Interviewer: What surface does this nanobody cover?

Designer: A patch of an HTH hxlR-type domain-containing protein, where helices rich in charged residues meet a pair of strands and a loop bearing valines and prolines. The structures and binding effects here all come from computation, with nothing measured.

Interviewer: The target sequence is: MKHYTCGLDAAIDVIDGKWKVLILWALGEAPRRFGETRRLLPGVSEKVLAQQLRELEADGIVHREVYDVVPPKVEYSLTGRGHELNAALAPLGAWGKERIATLEAENAEKTKNAENPQSEATEAQEAPAPAA

The starting nanobody is: EVQVVESGGGLVQPGGSLRLSCAASGFTDSGWAILYAWYRQAPGNQHERVAIIDVIGVTDYRDSVKGRFTISRDNAKNTGYLQMNSLKSEDTAVYYCATADVDGDDSGEDNSYWGQGTQVTVSS

Folding the sequences together gives this model.
């Protein structure tokens, strides 16, 4: 068993990397086949997705359902623990949305300041240079 | 079009071994086999799933074959395999391989493809 310093250390170990949080998002509403999951995550390679799903399944976060039907059908879904982890991530997501809004406001203020008369003449020859 | 060809069947004595192969071909440039499943059908019976291996390498087996059969895959060759050891007379059946394409014909579904089967006969 891996040694953890704290609860957050253990949680981050499960979701470490770009794709695992996005896989939790993709599987949060419905069971999905592998191809469907891949299409919800533009840019992920099939090899990376397969490895990430394997790790999440091994950690007990993703459930792999093999239906006893003809033709064969395999779906991936969140386990109960997976849904709990997804719910635990919601406050972090809300924090992140506020950070995005802050960054957008800071960028808008920098853009507003750059449009003040002191810098406008070097960037736009035909645009007026209004004084603040 | 995707084609599946099973091979490796034959006549074997109880306790013997066979290795079945499932060669898949004809995928489009973006297509590939995301799983291999082996089914079998004895005369007068319905098809039953024997084993399946998915894209992440996780396997499931019918209880009656656990410990005797091993499913595997070679993605470079688009081929699935079923190693059958300690064969019993009740394993006598036609064995069919099924696979599915990663690019389904509608959103979120995979196409499934089947071979014509290979006969396995376990008899003294």
């Amino acid at each position: 068993m891996k040694h953890y310093t704290c609860g957050l250390d253990a949680a981050i170990d499960v979701i470490d990397g770009k794709w695992k949080v996005l896989i939790l998002w993709a599987l949060g509403e419905a069971p999905r086949r592998f191809g469907e999951t891949r299409r919800l995550l533009p840019g992920v390679s099939e090899k990376v997705l397969a490895q990430q799903l394997r790790e999440l399944e091994a950690d007990g976060i993703v459930h792999r359902e093999v239906y006893d039907v003809v033709p064969p059908k395999v779906e991936y879904s969140l386990t109960g623990r997976g849904h709990e982890l997804n719910a635990a991530l919601a406050p972090l997501g809300a924090w992140g949305k506020e950070r995005i809004a802050t960054l957008e406001a800071e960028n808008a203020e920098k853009t507003k300041n750059a449009e003040n008369p002191q810098s406008e003449a070097t960037e736009a020859q035909e645009a007026p240079a209004p004084a603040a | 079009e995707v084609q599946v060809v099973e091979s490796g069947g034959g006549l074997v004595q109880p306790g013997g071994s066979l290795r079945l192969s499932c060669a898949a071909s004809g995928f489009t440039d973006s297509g590939w086999a995301i799983l291999y499943a082996w089914y079998r059908q004895a005369p007068g019976n319905q098809h039953e799933r024997v084993a399946i291996i998915d894209v992440i390498g996780v396997t499931d087996y019918r209880d009656s074959v656990k410990g005797r059969f091993t499913i595997s895959r070679d993605n470079a060759k688009n081929t699935g395999y079923l190693q059958m050891n300690s064969l019993k007379s009740e394993d006598t059946a036609v064995y069919y391989c099924a696979t599915a394409d990663v690019d389904g014909d509608d959103s979120g579904e995979d196409n499934s493809y089947w071979g014509q089967g290979t006969q396995v006969t376990v008899s003294s």

Numbering runs sequentially along each chain, with no antibody scheme. How does the first candidate, G104S in CDR3, fare?

Designer: The calculation is indifferent to it. The glycine has no lasting contact with the target, and serine only grazes target R33. The starting design remains the running best.

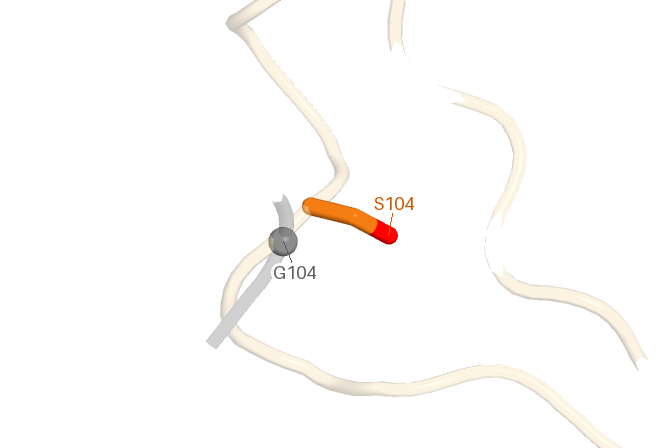
G104S, with the old side chain gray and the new one orange; target residues, blue in close-ups, are too distant to appear here. Here and below, any dashes link polar atoms that lie close in one sampled model; the text goes by what most predictions agree on, which may be fewer bonds.

Interviewer: What about G57D in CDR2?

Designer: It comes out about level and is set aside. Aspartate, like glycine, merely brushes target R54. Elsewhere, binder Y39 gains packing on target P72 and binder D110 forms a salt bridge with target R33, without a net benefit.

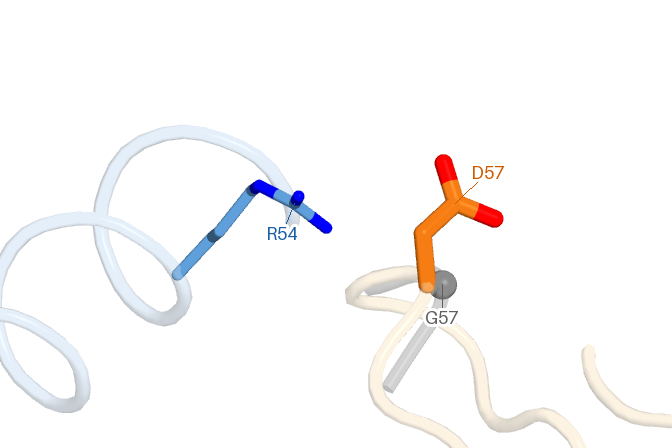
G57D beside target R54.

Interviewer: And W32I in CDR1?

Designer: It is neither favored nor disfavored, so tryptophan stays. Tryptophan lies against target F34 and E46 and hydrogen-bonds to E46, while isoleucine keeps only the E46 packing. That suggests the ring's extra contacts contribute little in this design.

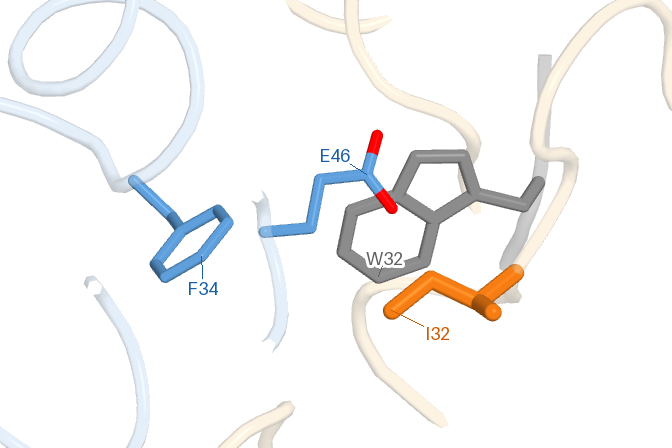
W32I with target F34 and E46.

Interviewer: What happens with I52V in CDR2?

Designer: The calculation disfavors it. Isoleucine rests on target V66, in a strand, and with valine the binder has no reliably predicted placement. Valine is only one carbon smaller, so I infer that this hydrophobic contact needs the extra reach.

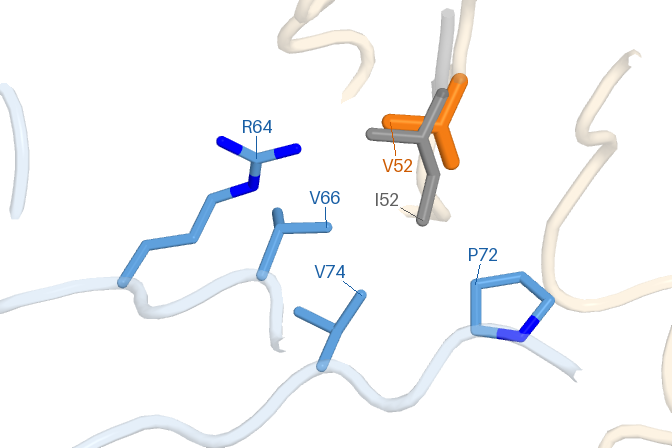
I52V with target R64, V66, P72 and V74.

Interviewer: How does G108R in CDR3 compare?

Designer: It is favored by the calculation and becomes the running best. The glycine backbone hydrogen-bonds to target R33, whereas arginine finds no steady partner. The gains lie elsewhere: binder W32 meets target K47, and the backbone of binder G104 hydrogen-bonds to target R39. Replacing a flexible glycine may reshape the loop, but the arginine's own contacts don't explain the result.

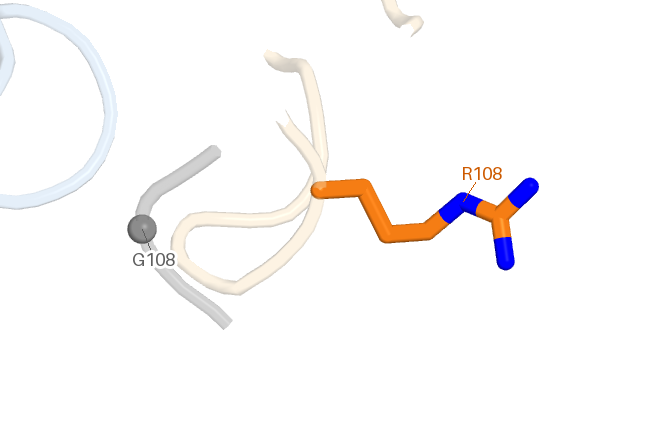
G108R, with the old binder laid onto the new pose and no target residue near enough to draw.

Interviewer: With R108 carried forward, what does D54L do in CDR2?

Designer: It is strongly disfavored. Aspartate sits against target R64 and V74, forming a salt bridge with R64 and a hydrogen bond with target Y76. Leucine is of similar size but can supply neither polar interaction, and no trustworthy pose emerges.

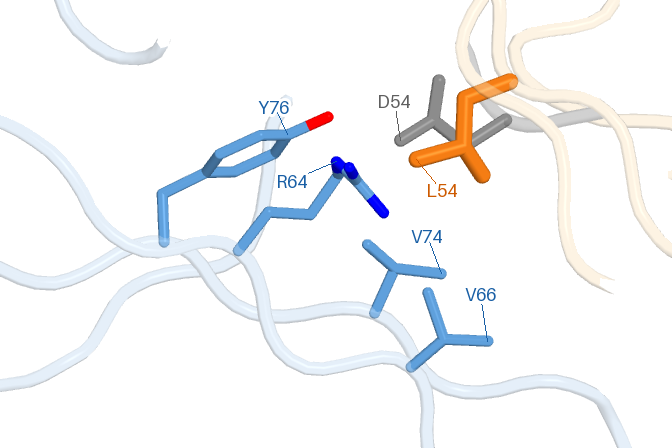
D54L among target R64, V66, V74 and Y76.

Interviewer: And D54I at the same position?

Designer: The calculation disfavors that heavily too, and again cannot place the binder with confidence. Two differently branched hydrophobic side chains fare alike, which points to loss of the carboxylate that pairs with target R64 and Y76. Aspartate stays.

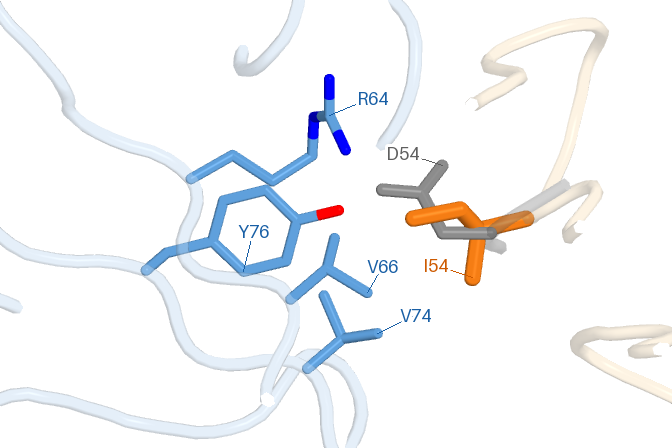
D54I among target R64, V66, V74 and Y76.

Interviewer: What about A100V in CDR3?

Designer: This swap is favored and joins R108 in the running best. Alanine makes no consistent contact, while valine reaches target P72, whose ring offers a nonpolar surface. Binder A33, I56 and D103 also gain packing on target E46, R64 and R38 respectively, while binder A98 leaves target P72 and binder I56 leaves target F34. Better coverage of the proline is a plausible cause, though the wider adjustment may contribute.

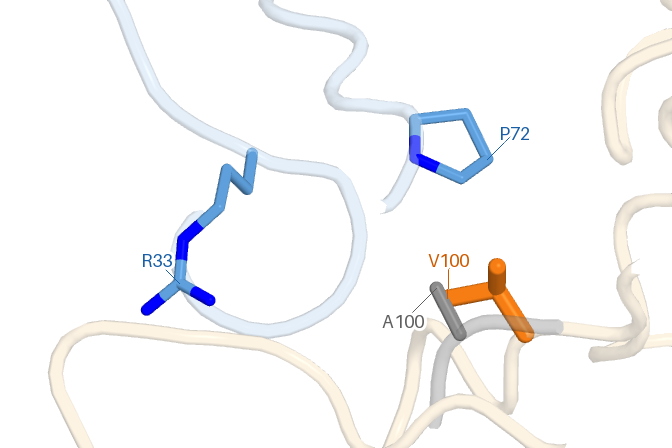
A100V with target R33 and P72.

Interviewer: How does D110E, also in CDR3, do?

Designer: It makes no appreciable difference and isn't kept. Aspartate lies against target R33 and forms a salt bridge with it. The longer glutamate keeps the packing without the bridge, so that pairing probably counts for little.

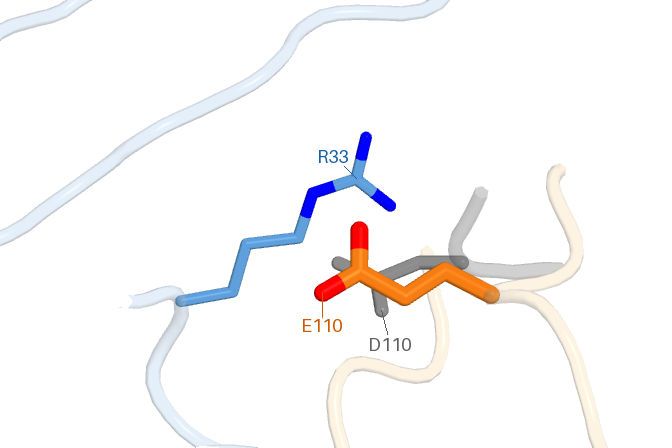
D110E beside target R33.

Interviewer: And V102P in the same loop?

Designer: That candidate is disfavored by the calculation. Valine touches target F34 and makes a backbone-to-backbone hydrogen bond with target G35. Proline keeps the F34 contact but loses the bond, plausibly because it has no amide hydrogen to donate. Binder D54 also loses its hydrogen bond to target Y76, and binder A33 and D103 lose packing. New contacts from binder A98 and W114 to the target's loop prolines don't compensate.

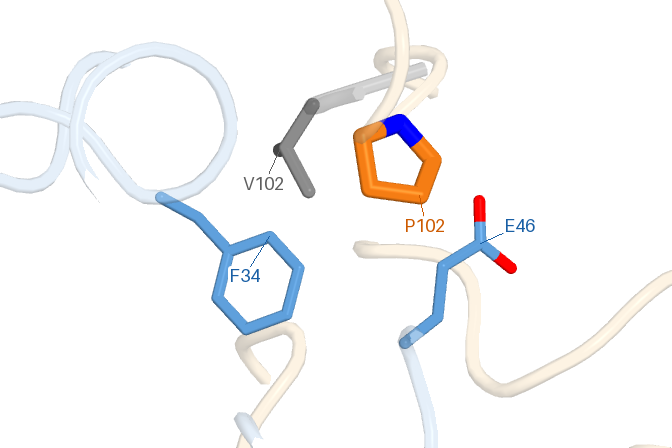
V102P with target F34 and E46.

Interviewer: Back in CDR2, what comes of D60Y?

Designer: It is disfavored by a wide margin. Aspartate forms a salt bridge with target R64, while tyrosine holds no stable contact. Binder I52 also comes away from target V66, and a new salt bridge between binder R49 and target D68 doesn't rescue the candidate. Target R64 appears to want both binder aspartates, D54 and D60.

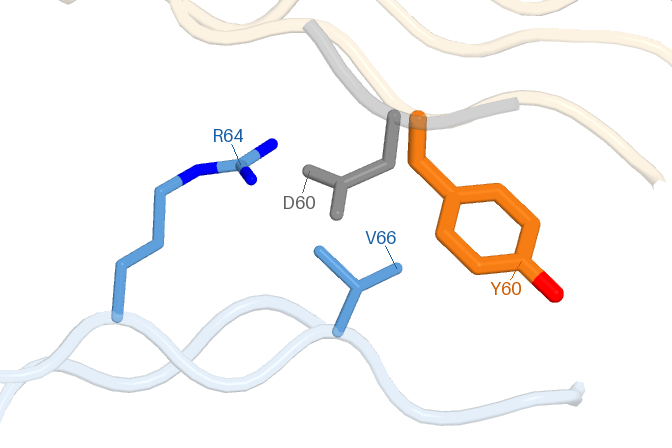
D60Y with target R64 and V66.

Interviewer: What about I56L, also in CDR2?

Designer: The calculation disfavors it. Isoleucine nestles between target A50, L53 and R54 on a helix and R64 and Y76 on the strands. Leucine keeps most of this, including the backbone hydrogen bond to R54, but trades target R64 for F34. Binder D60 loses its bridge to R64, and binder S30 its hydrogen bond to target E46. Moving the branch point seems to unsettle the neighboring polar contacts.

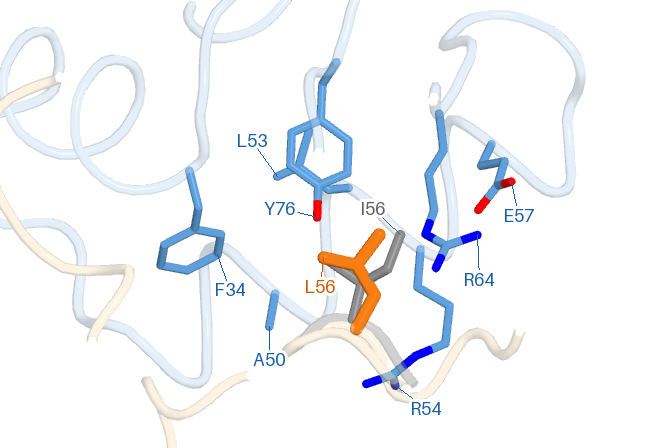
I56L among target F34, A50, L53, R54, E57, R64 and Y76.

Interviewer: And I56V?

Designer: It is strongly disfavored, with no dependable pose to inspect. Valine branches like isoleucine but is shorter, and presumably underfills the pocket. Together with leucine, it suggests that both size and shape matter here, so isoleucine stays.

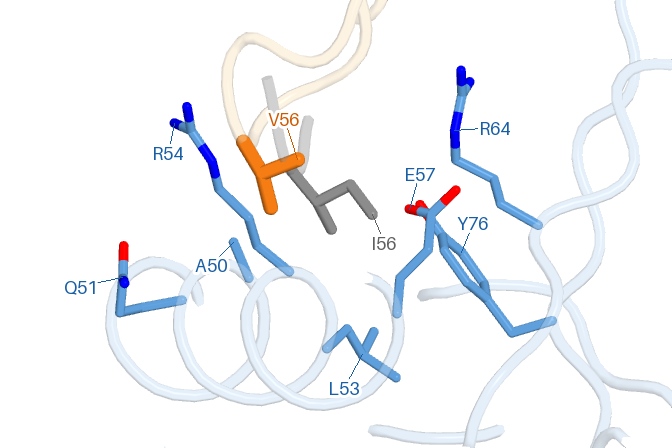
I56V among target A50, Q51, L53, R54, E57, R64 and Y76.

Interviewer: How does D29S in CDR1 fare?

Designer: It is favored by the calculation and is added to the running best. Aspartate has no settled contact, and serine only skims target E46. Removing a negative charge near that glutamate may ease repulsion, though so faint a contact leaves the reason uncertain. Farther off, binder V58 gains packing on target R54, and binder D106 on target E36.

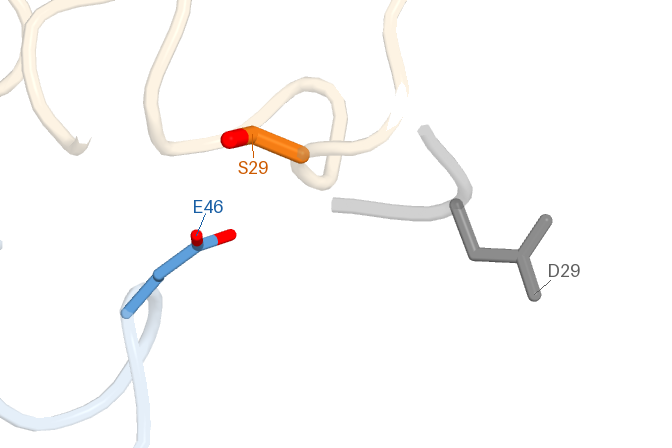
D29S near target E46, with the old binder laid onto the new pose.

Interviewer: What does D106W do in CDR3?

Designer: The result is roughly a tie, so aspartate stays. It touches target E36 and R39, bridging to the arginine while sitting close to the glutamate's like charge. Tryptophan simply leans on R39. The lost attraction and the relieved repulsion may cancel.

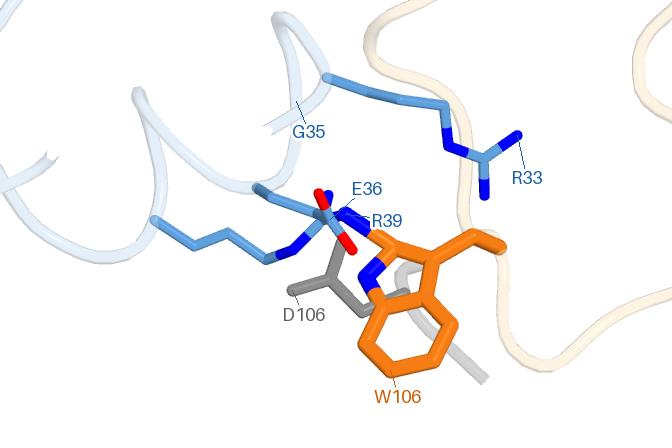
D106W with target R33, G35, E36 and R39.

Interviewer: Which design comes out best overall?

Designer: The one carrying G108R, A100V and D29S. The calculation strongly favors it over the start, with moderate confidence in the predicted interface. Its sequence is: EVQVVESGGGLVQPGGSLRLSCAASGFTSSGWAILYAWYRQAPGNQHERVAIIDVIGVTDYRDSVKGRFTISRDNAKNTGYLQMNSLKSEDTAVYYCATVDVDGDDSREDNSYWGQGTQVTVSS

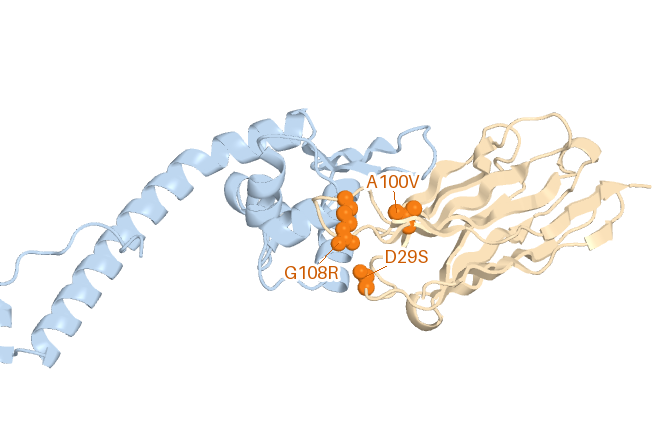
The whole final complex, with the target pale blue, the binder pale orange and the side chains that differ from the start as orange spheres.

Interviewer: So what does this target want from a binder?

Designer: The predictions put most weight on CDR2. They favor aspartates at binder positions 54 and 60 to meet target R64, isoleucine at 56 between the target's helix and strands, and isoleucine at 52 against target V66.

In CDR3, they favor valine at 100 to reach target P72, and valine at 102, where the backbone can bond to target G35. They also prefer arginine to glycine at binder position 108 and serine to aspartate at 29, for less certain reasons. Binder positions 32, 57, 104, 106 and 110 tolerate the swaps tried without benefiting.

For predicted binding, avoid hydrophobic replacements for the aspartates facing target R64, shortening either of those isoleucines, leucine at binder position 56 and proline at 102.